Scientist: The target is Mth938 domain-containing protein: MTSPTVKALSWGIMEIPDVGNGKDFKLWPGGGREWNWGETGTRHRPGIQVSDIEELITKGATVVVLSRGFENKLRVDAGVLDYLADKNVSVHIAATPEAVTMYNSLAGTTLVGGLFHSTC

The starting binder is a nanobody: QVQLVEYGGGSVQAGGYLRLSCVASGSISGINFLGWYRQAPGKERELVASIIDGDMLVYADSVKGRFTISRDNAKNTVYLQMNSLKPEDTAVYYCAAIKVTAVTYSYWGQGTQVTVSS

Computed backbone of the complex, before any changes:
Amino acid sequence: MTSPTVKALSWGIMEIPDVGNGKDFKLWPGGGREWNWGETGTRHRPGIQVSDIEELITKGATVVVLSRGFENKLRVDAGVLDYLADKNVSVHIAATPEAVTMYNSLAGTTLVGGLFHSTC
Amino acid sequence: QVQLVEYGGGSVQAGGYLRLSCVASGSISGINFLGWYRQAPGKERELVASIIDGDMLVYADSVKGRFTISRDNAKNTVYLQMNSLKPEDTAVYYCAAIKVTAVTYSYWGQGTQVTVSS
């Protein structure tokens, strides 16, 4: 079961052929979907929440990549690191181009999941 | 270990062009990310252009259509062609590489100044 890879990235658009094209995504081993921030009430501050990440873990991710946007405006809520440590899941946090780089490299060899934001 | 050295910076008038080169001291094949960043005085360093996984080209919105990133693996060199330069492109430009293994390695050049006068 392999994680789908990102094939194109620009401001406001990511292209993931096995999943779709759009602005924000959740990706996991074997699949992914568009990420609607309204589902959990996520905002740039305090940022990505545990409730955004739970689906990745349920889908089998053992390492996650969290993108902060091109301009690093999307934060990661303080509880996320503790949550992932409790689940023995490694985490990488970076601006979106670097995050895509890490994620795609890991997709060949690990059960990697990710949250991606392709604007600020 | 990869060492990166930038060349090609200088001063030009608005509307002009420059081509930056970044020469690596080791093979750039197998590098996951090759890119150019810039930092203007008083601002944070920002991505300008990158090549991800050898073929995914990613540009900052502010340079899209004006700048082109490319590479020559035989010469271990990454290029940035900068056309239609504007005063707001004035910055120190840095070449960067990221290699992802069990850990992430980042390599940075020393930077080259680009100055665009009106």

Where do they meet?

Colleague: All structures and binding outcomes here are computed, not measured. Numbering runs sequentially along each chain, without an antibody scheme.

The site centres on a target helix spanning Pro97 to Ser105. The binder's Phe33 in CDR1 and Ile52 in CDR2 rest on it, along with framework Leu47 and CDR3 residues Ile98 and Val100. Binder Asn32, Tyr37 and Asp53 hydrogen-bond to target Ser105, Glu98 and Asn104, respectively. Beside the helix, binder Met56 and Val58 cover the target strand from Lys7 to Leu9, and binder Asp61 meets target Trp11. Each trial modifies the best design so far, the incumbent, and is compared with it.

Scientist: Were the binder to carry Ile52 to Val, how would it fare?

Colleague: Likely worse than the incumbent. Isoleucine lies against target Pro97 and Thr101. Valine, one carbon smaller, keeps both and adds target Val100, but binder Met56 loses its contact with that residue. The rearranged packing may be less snug.

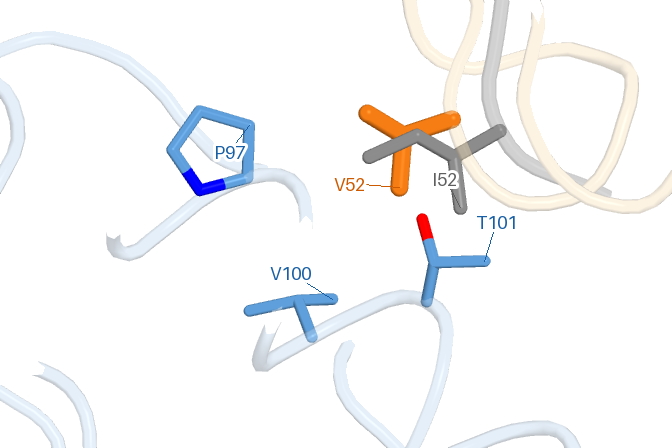
Binder Ile52 to Val, with the old side chain gray, the new one orange, and target Pro97, Val100 and Thr101 blue. Here and below, any dashes link polar atoms that lie close in one sampled model; some don't hold up in repeat predictions, and the text doesn't count them.

Scientist: Do Ile98 to Met, Ala102 to Ser, Val103 to Ile and Thr104 to Ile together raise, lower or preserve binding?

Colleague: They are predicted to preserve it, so the incumbent stays. Within CDR3, methionine keeps target Glu98 and reaches Thr101 and Met102. Binder Ile104 settles against target His92 and Met102, where threonine only grazes the latter. Binder positions 102 and 103 make no lasting contact either way. The wider contact brings no evident gain.

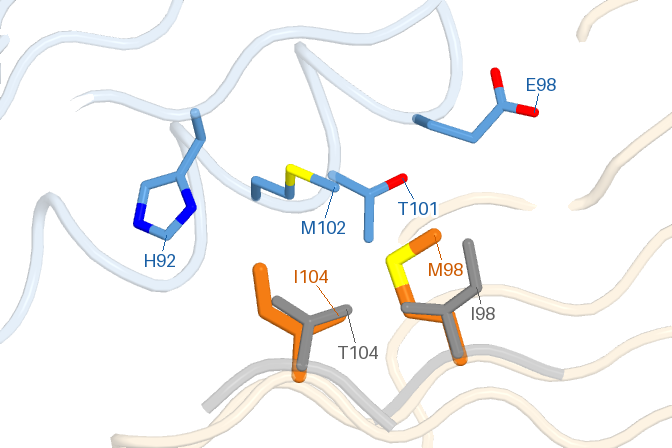
Binder Ile98 to Met and Thr104 to Ile, with target His92, Glu98, Thr101 and Met102.

Scientist: Does Asp53 to Leu strengthen the binder's hold?

Colleague: No, predicted binding gets weaker. This CDR2 aspartate hydrogen-bonds to target Asn104. Leucine still touches that residue but has no polar group to offer its amide, which may explain the decline. Binder Met56 also loses target Val100.

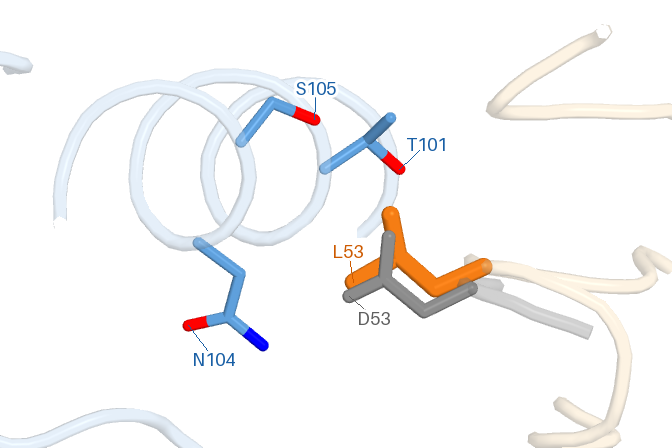
Binder Asp53 to Leu, with target Thr101, Asn104 and Ser105.

Scientist: What does binder Asn32 to Val do to affinity?

Colleague: It sharply reduces predicted affinity. Asparagine hydrogen-bonds to target Ser105, while the variant has no reliable bound arrangement. Valine's branched, nonpolar side chain cannot make that bond and may also suit the CDR1 loop poorly.

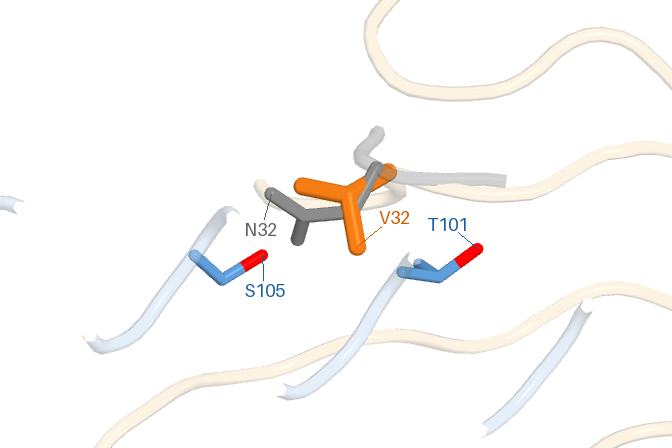
Binder Asn32 to Val, with target Thr101 and Ser105.

Scientist: Assess whether Phe33 to Leu, Asp53 to Ser, Leu57 to Phe and Ile98 to Ala help or damage binding.

Colleague: Predicted binding suffers greatly. Beforehand, binder Phe33, Asp53 and Ile98 all engage the target helix, and binder Leu57 brushes target Leu9. The variant cannot be placed with confidence. Three helix-facing side chains shrink at once, but no single substitution can be blamed.

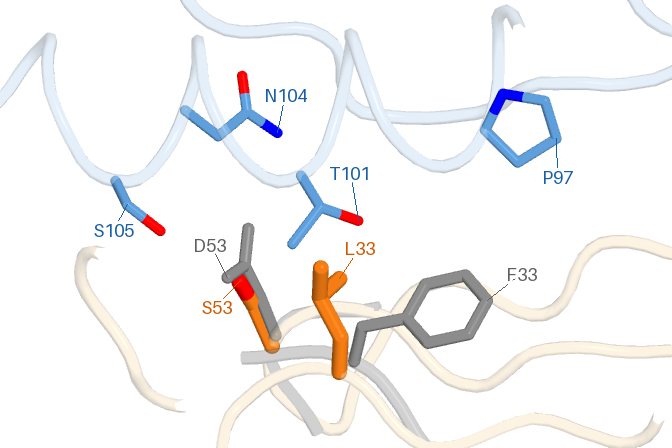
Binder Phe33 to Leu and Asp53 to Ser, overlaid on the incumbent's pose, with target Pro97, Thr101, Asn104 and Ser105.

Scientist: How would the binder fare with Asp53 to Glu?

Colleague: Likely far worse than the incumbent. The charge is unchanged, but the longer side chain hydrogen-bonds to target Ser105 instead of Asn104, and binder Met56 loses target Val100. That suggests reach matters here, and charge alone is not enough.

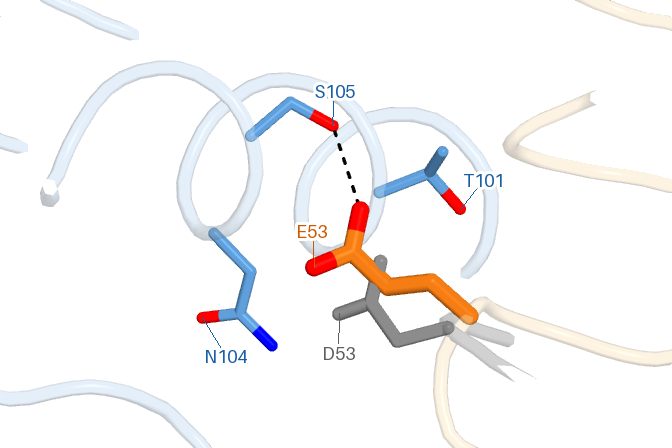
Binder Asp53 to Glu, with target Thr101, Asn104 and Ser105.

Scientist: Do Asn32 to Arg, Phe33 to Leu, Val100 to Leu and Thr104 to Ser in the binder raise, lower or preserve binding?

Colleague: They lower it greatly in the prediction. Binder Asn32 and Val100 both meet target Ser105 beforehand, so enlarging them might crowd that end of the helix. With no dependable pose and four substitutions, that remains a guess.

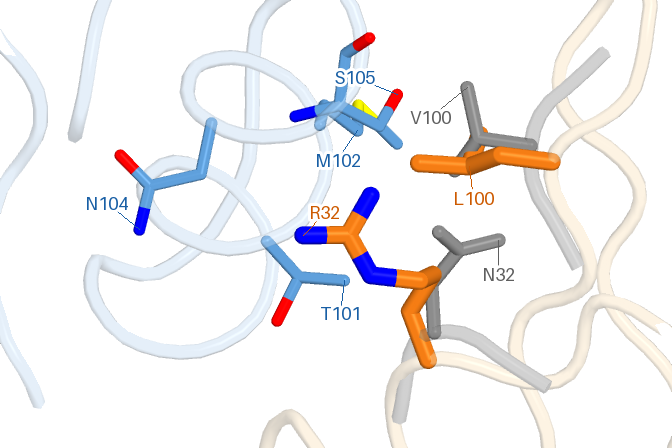
Binder Val100 to Leu and Asn32 to Arg, with target Thr101, Met102, Asn104 and Ser105.

Scientist: Does binder Ile52 to Phe strengthen binding?

Colleague: No, computed binding gets much weaker. Isoleucine fits against target Pro97 and Thr101, whereas the aromatic variant finds no convincing placement. Since the smaller valine also falls short, this spot seems to select for size and shape as well as hydrophobicity.

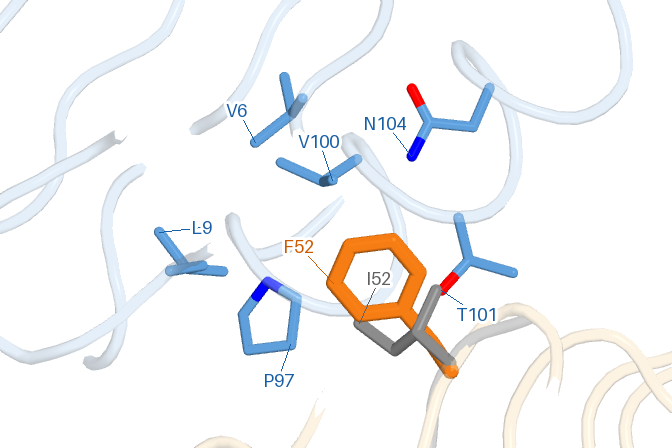
Binder Ile52 to Phe, with target Val6, Leu9, Pro97, Val100, Thr101 and Asn104.

Scientist: What do Phe33 to Ser, Ile52 to Val, Asp53 to Glu and Val58 to Ile do to affinity?

Colleague: They reduce expected affinity steeply. Binder Val58 originally lies against target Leu9 and Phe70, and the other three meet the helix; the new contacts are uncertain. The substitutions at 52 and 53 are each unfavorable alone, so this says little about isoleucine at 58.

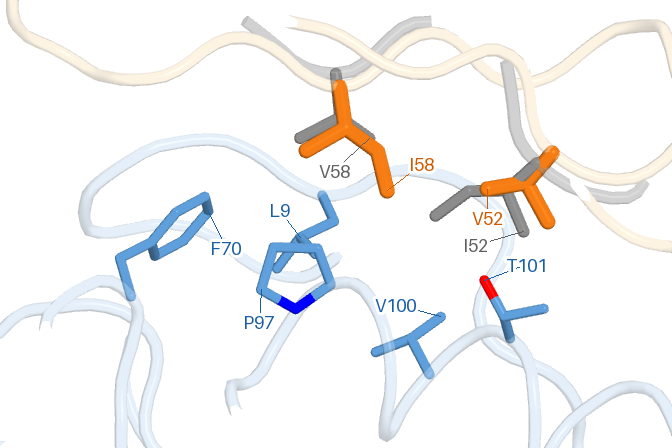
Binder Val58 to Ile and Ile52 to Val, with target Leu9, Phe70, Pro97, Val100 and Thr101.

Scientist: Assess whether binder Phe33 to Thr helps or damages binding.

Colleague: Modelled binding suffers badly. The ring covers target Pro97 and Thr101, and with threonine no clear complex emerges. A short, polar side chain may give too little nonpolar cover to this part of the helix.

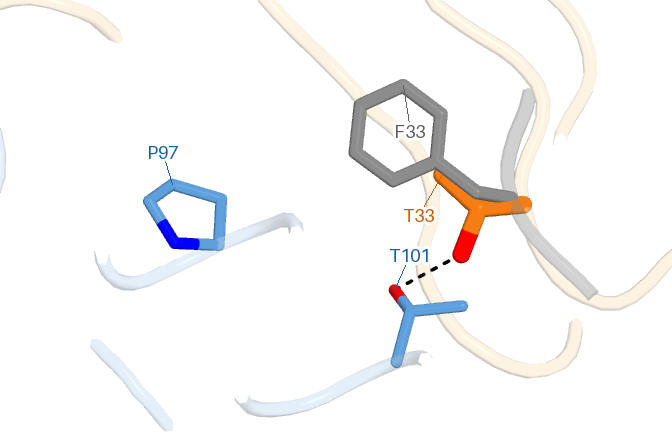
Binder Phe33 to Thr, with target Pro97 and Thr101.

Scientist: Were the binder to carry Phe33 to Leu alone, how would it fare?

Colleague: Likely better, and it becomes the incumbent. Leucine only skims target Pro97 and Thr101, where the ring sits closely. Binder Ile52 also loses target Pro97, binder Asp53 loses its hydrogen bond to target Asn104, and binder Ile98 eases off target Glu98. These losses do not explain the gain. Perhaps leucine stays nonpolar while being easier to accommodate.

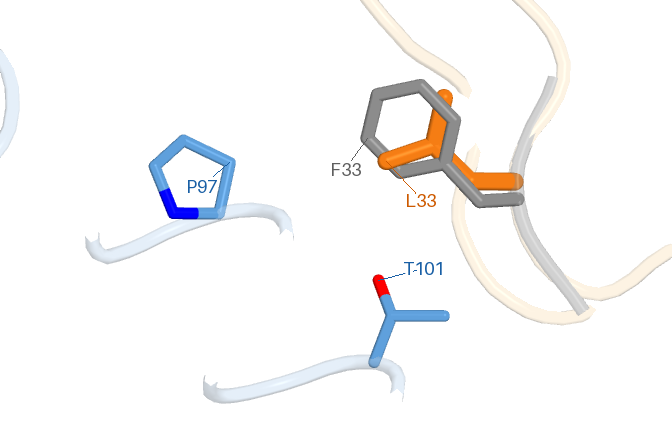
Binder Phe33 to Leu, with target Pro97 and Thr101.

Scientist: Do binder Leu33 to Phe, Ile52 to Pro, Met56 to Pro and Val100 to Leu raise, lower or preserve binding?

Colleague: They are expected to lower it severely. In the incumbent, Ile52 meets target Thr101 and Met56 meets target Lys7 and Ala8. The variant has no trustworthy pose. Proline restricts the backbone and removes its amide hydrogen, so two could distort CDR2, though the other substitutions may contribute.

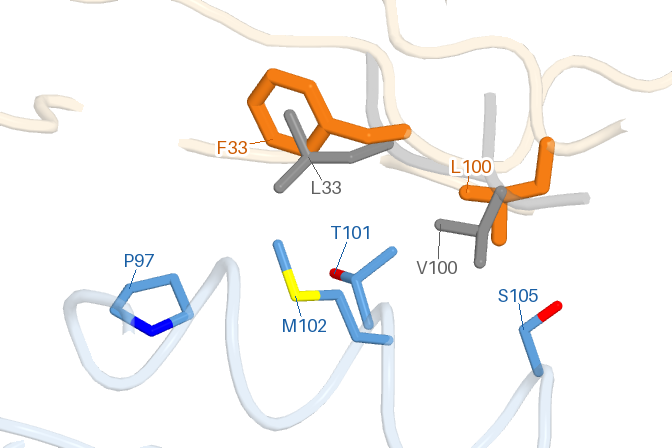
Binder Val100 to Leu and Leu33 to Phe, overlaid on the incumbent's pose, with target Pro97, Thr101, Met102 and Ser105.

Scientist: Do Leu33 to Phe, Asp53 to Ser, Ala102 to Ser and Thr104 to Ile strengthen the binder's hold?

Colleague: No, predicted binding weakens. Light touches become firmer: phenylalanine lies against target Pro97, Glu98 and Thr101, Ser53 hydrogen-bonds to target Asn104, and Ile104 meets target His92 and Met102. Binder position 102 stays clear. However, binder Tyr37, Ile52 and Val100 lose packing against target Glu98, Thr101 and Met102, respectively, which may outweigh the additions.

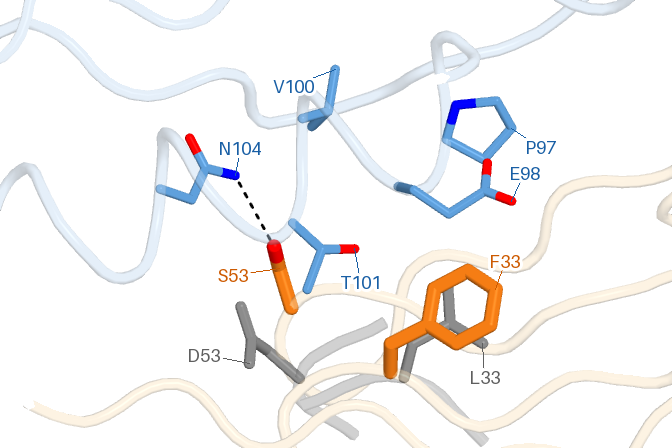
Binder Leu33 to Phe and Asp53 to Ser, with target Pro97, Glu98, Val100, Thr101 and Asn104.

Scientist: What does binder Val103 to Ile do to affinity?

Colleague: It leaves predicted affinity about the same, and the incumbent stays. Neither side chain makes lasting contact from this CDR3 position, so the extra carbon probably has nothing to engage.

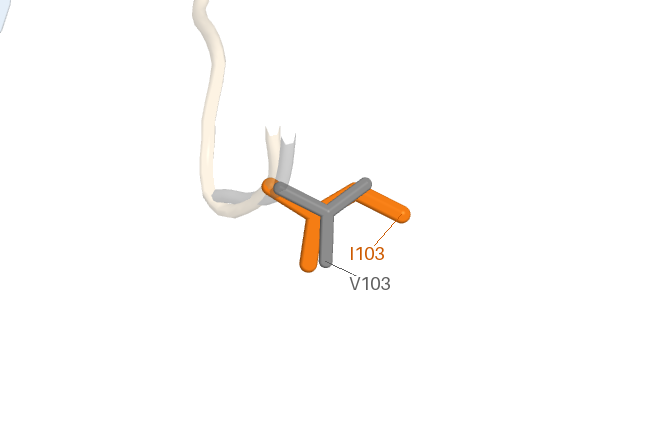
Binder Val103 to Ile, with no target residue near enough to draw.

Scientist: Assess whether binder Asn32 to Val, Leu33 to Phe, Val100 to Leu and Thr104 to Pro help or damage binding.

Colleague: Computed binding suffers heavily. Of the four, binder Val100 has the firmest contacts beforehand, resting on target Met102 and Ser105 with a backbone hydrogen bond to the latter. The variant's placement is unresolved. Valine at 32 is harmful alone in the starting design, but both CDR1 and CDR3 change here.

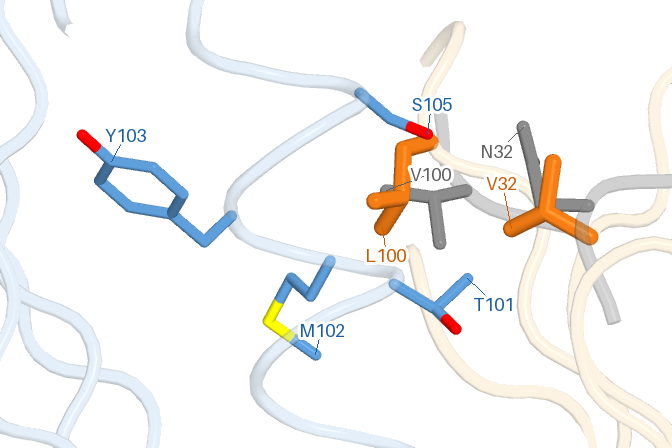
Binder Val100 to Leu and Asn32 to Val, with target Thr101, Met102, Tyr103 and Ser105.

Scientist: How would the binder fare with its Val100 changed to Tyr?

Colleague: Likely far worse than the incumbent. Valine sits close against target Met102 and Ser105, while tyrosine yields no credible pose. Its large ring may keep the loop too far out to form the backbone hydrogen bond.

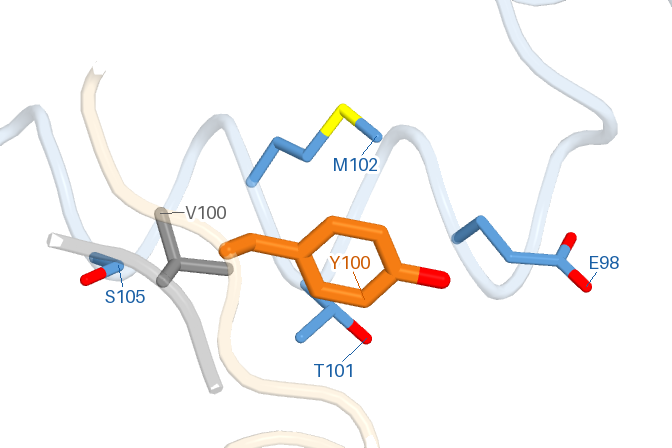
Binder Val100 to Tyr, overlaid on the incumbent's pose, with target Glu98, Thr101, Met102 and Ser105.

Scientist: Do Ile98 to Met, Thr104 to Ile, Tyr105 to Glu and Ser106 to Asp raise, lower or preserve binding?

Colleague: They raise predicted binding, and all four join Leu33 in the new incumbent. Binder Ile98 only grazes target Glu98, whereas flexible methionine extends across target Glu98, Thr101 and Met102. Binder Ile104 turns a slight touch on target Met102 into packing against it and His92. Binder positions 105 and 106 have no steady contact before or after.

Added nonpolar packing is a plausible cause, but the same pair brings no gain in the earlier trial with Phe33 and different accompanying substitutions. The background or the new acidic residues may matter too.

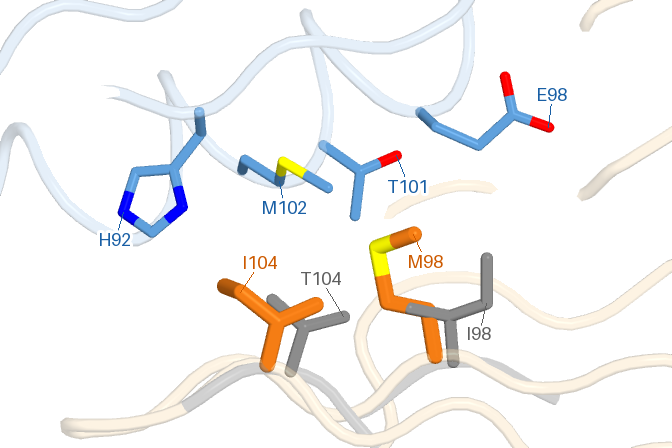
Binder Ile98 to Met and Thr104 to Ile, with target His92, Glu98, Thr101 and Met102.

Scientist: Does binder Leu33 to Phe strengthen binding in this setting?

Colleague: No, modelled binding gets weaker. Leucine now rests on target Thr101. Phenylalanine adds target Pro97, as does binder Ile52, but binder Val100 loses target Met102. The ring may gain local contact at the expense of CDR3's fit.

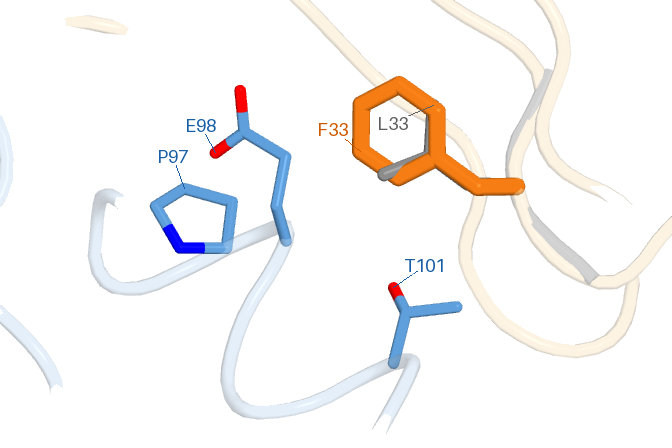
Binder Leu33 to Phe, with target Pro97, Glu98 and Thr101.

Scientist: What do binder Asn32 to Gln, Leu33 to Ser, Met98 to Val and Val100 to Asp do to affinity?

Colleague: They reduce predicted affinity drastically. Binder Leu33, Met98 and Val100 together cover target Thr101 and Met102, and the variant has no well-defined pose. Making them polar, shorter and charged, respectively, probably strips away nonpolar packing, though the individual effects cannot be separated.

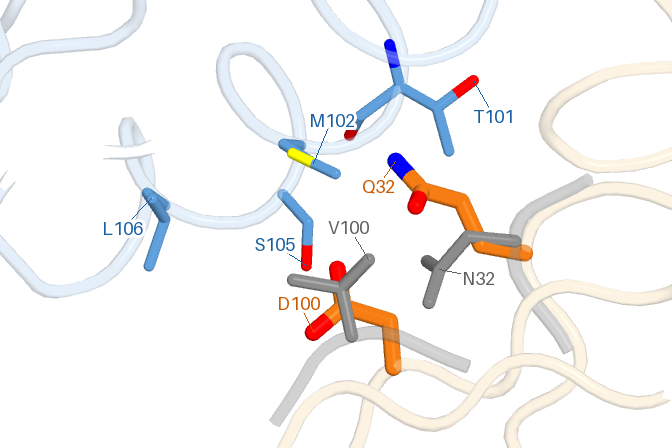
Binder Val100 to Asp and Asn32 to Gln, overlaid on the incumbent's pose, with target Thr101, Met102, Ser105 and Leu106.

Scientist: Which design comes out best?

Colleague: The one carrying Phe33 to Leu, Ile98 to Met, Thr104 to Ile, Tyr105 to Glu and Ser106 to Asp. It is predicted to bind far better than the start, with a confidently modelled interface.

Its sequence is: QVQLVEYGGGSVQAGGYLRLSCVASGSISGINLLGWYRQAPGKERELVASIIDGDMLVYADSVKGRFTISRDNAKNTVYLQMNSLKPEDTAVYYCAAMKVTAVIEDYWGQGTQVTVSS

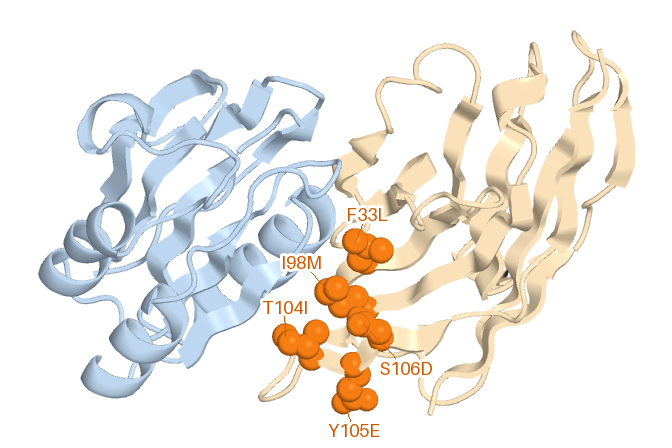
The final complex, with the target pale blue, the binder pale orange and side chains that differ from the start as orange spheres.

Scientist: What does this target want from a binder?

Colleague: The predictions favor medium-sized nonpolar side chains along its helix. Binder Leu33 and Ile52 meet target Thr101, and compact binder Val100 meets target Met102 and Ser105. Binder Met98 and Ile104 extend the cover around target Met102, although they are favored only as part of a group with binder Glu105 and Asp106.

Around that core, binder Tyr37 hydrogen-bonds to target Glu98, binder Leu47 meets target Pro97, binder Met56 and Val58 cover the neighboring strand, and binder Asp61 meets target Trp11. None of these is varied alone, so their preferences remain open.

The predictions also favor keeping binder Asn32 and Asp53, judging from single substitutions in the starting design. They disfavor phenylalanine or threonine at binder position 33, valine or phenylalanine at 52, and tyrosine at 100. Fit along the whole helix appears to count for more than extra contact at any one spot.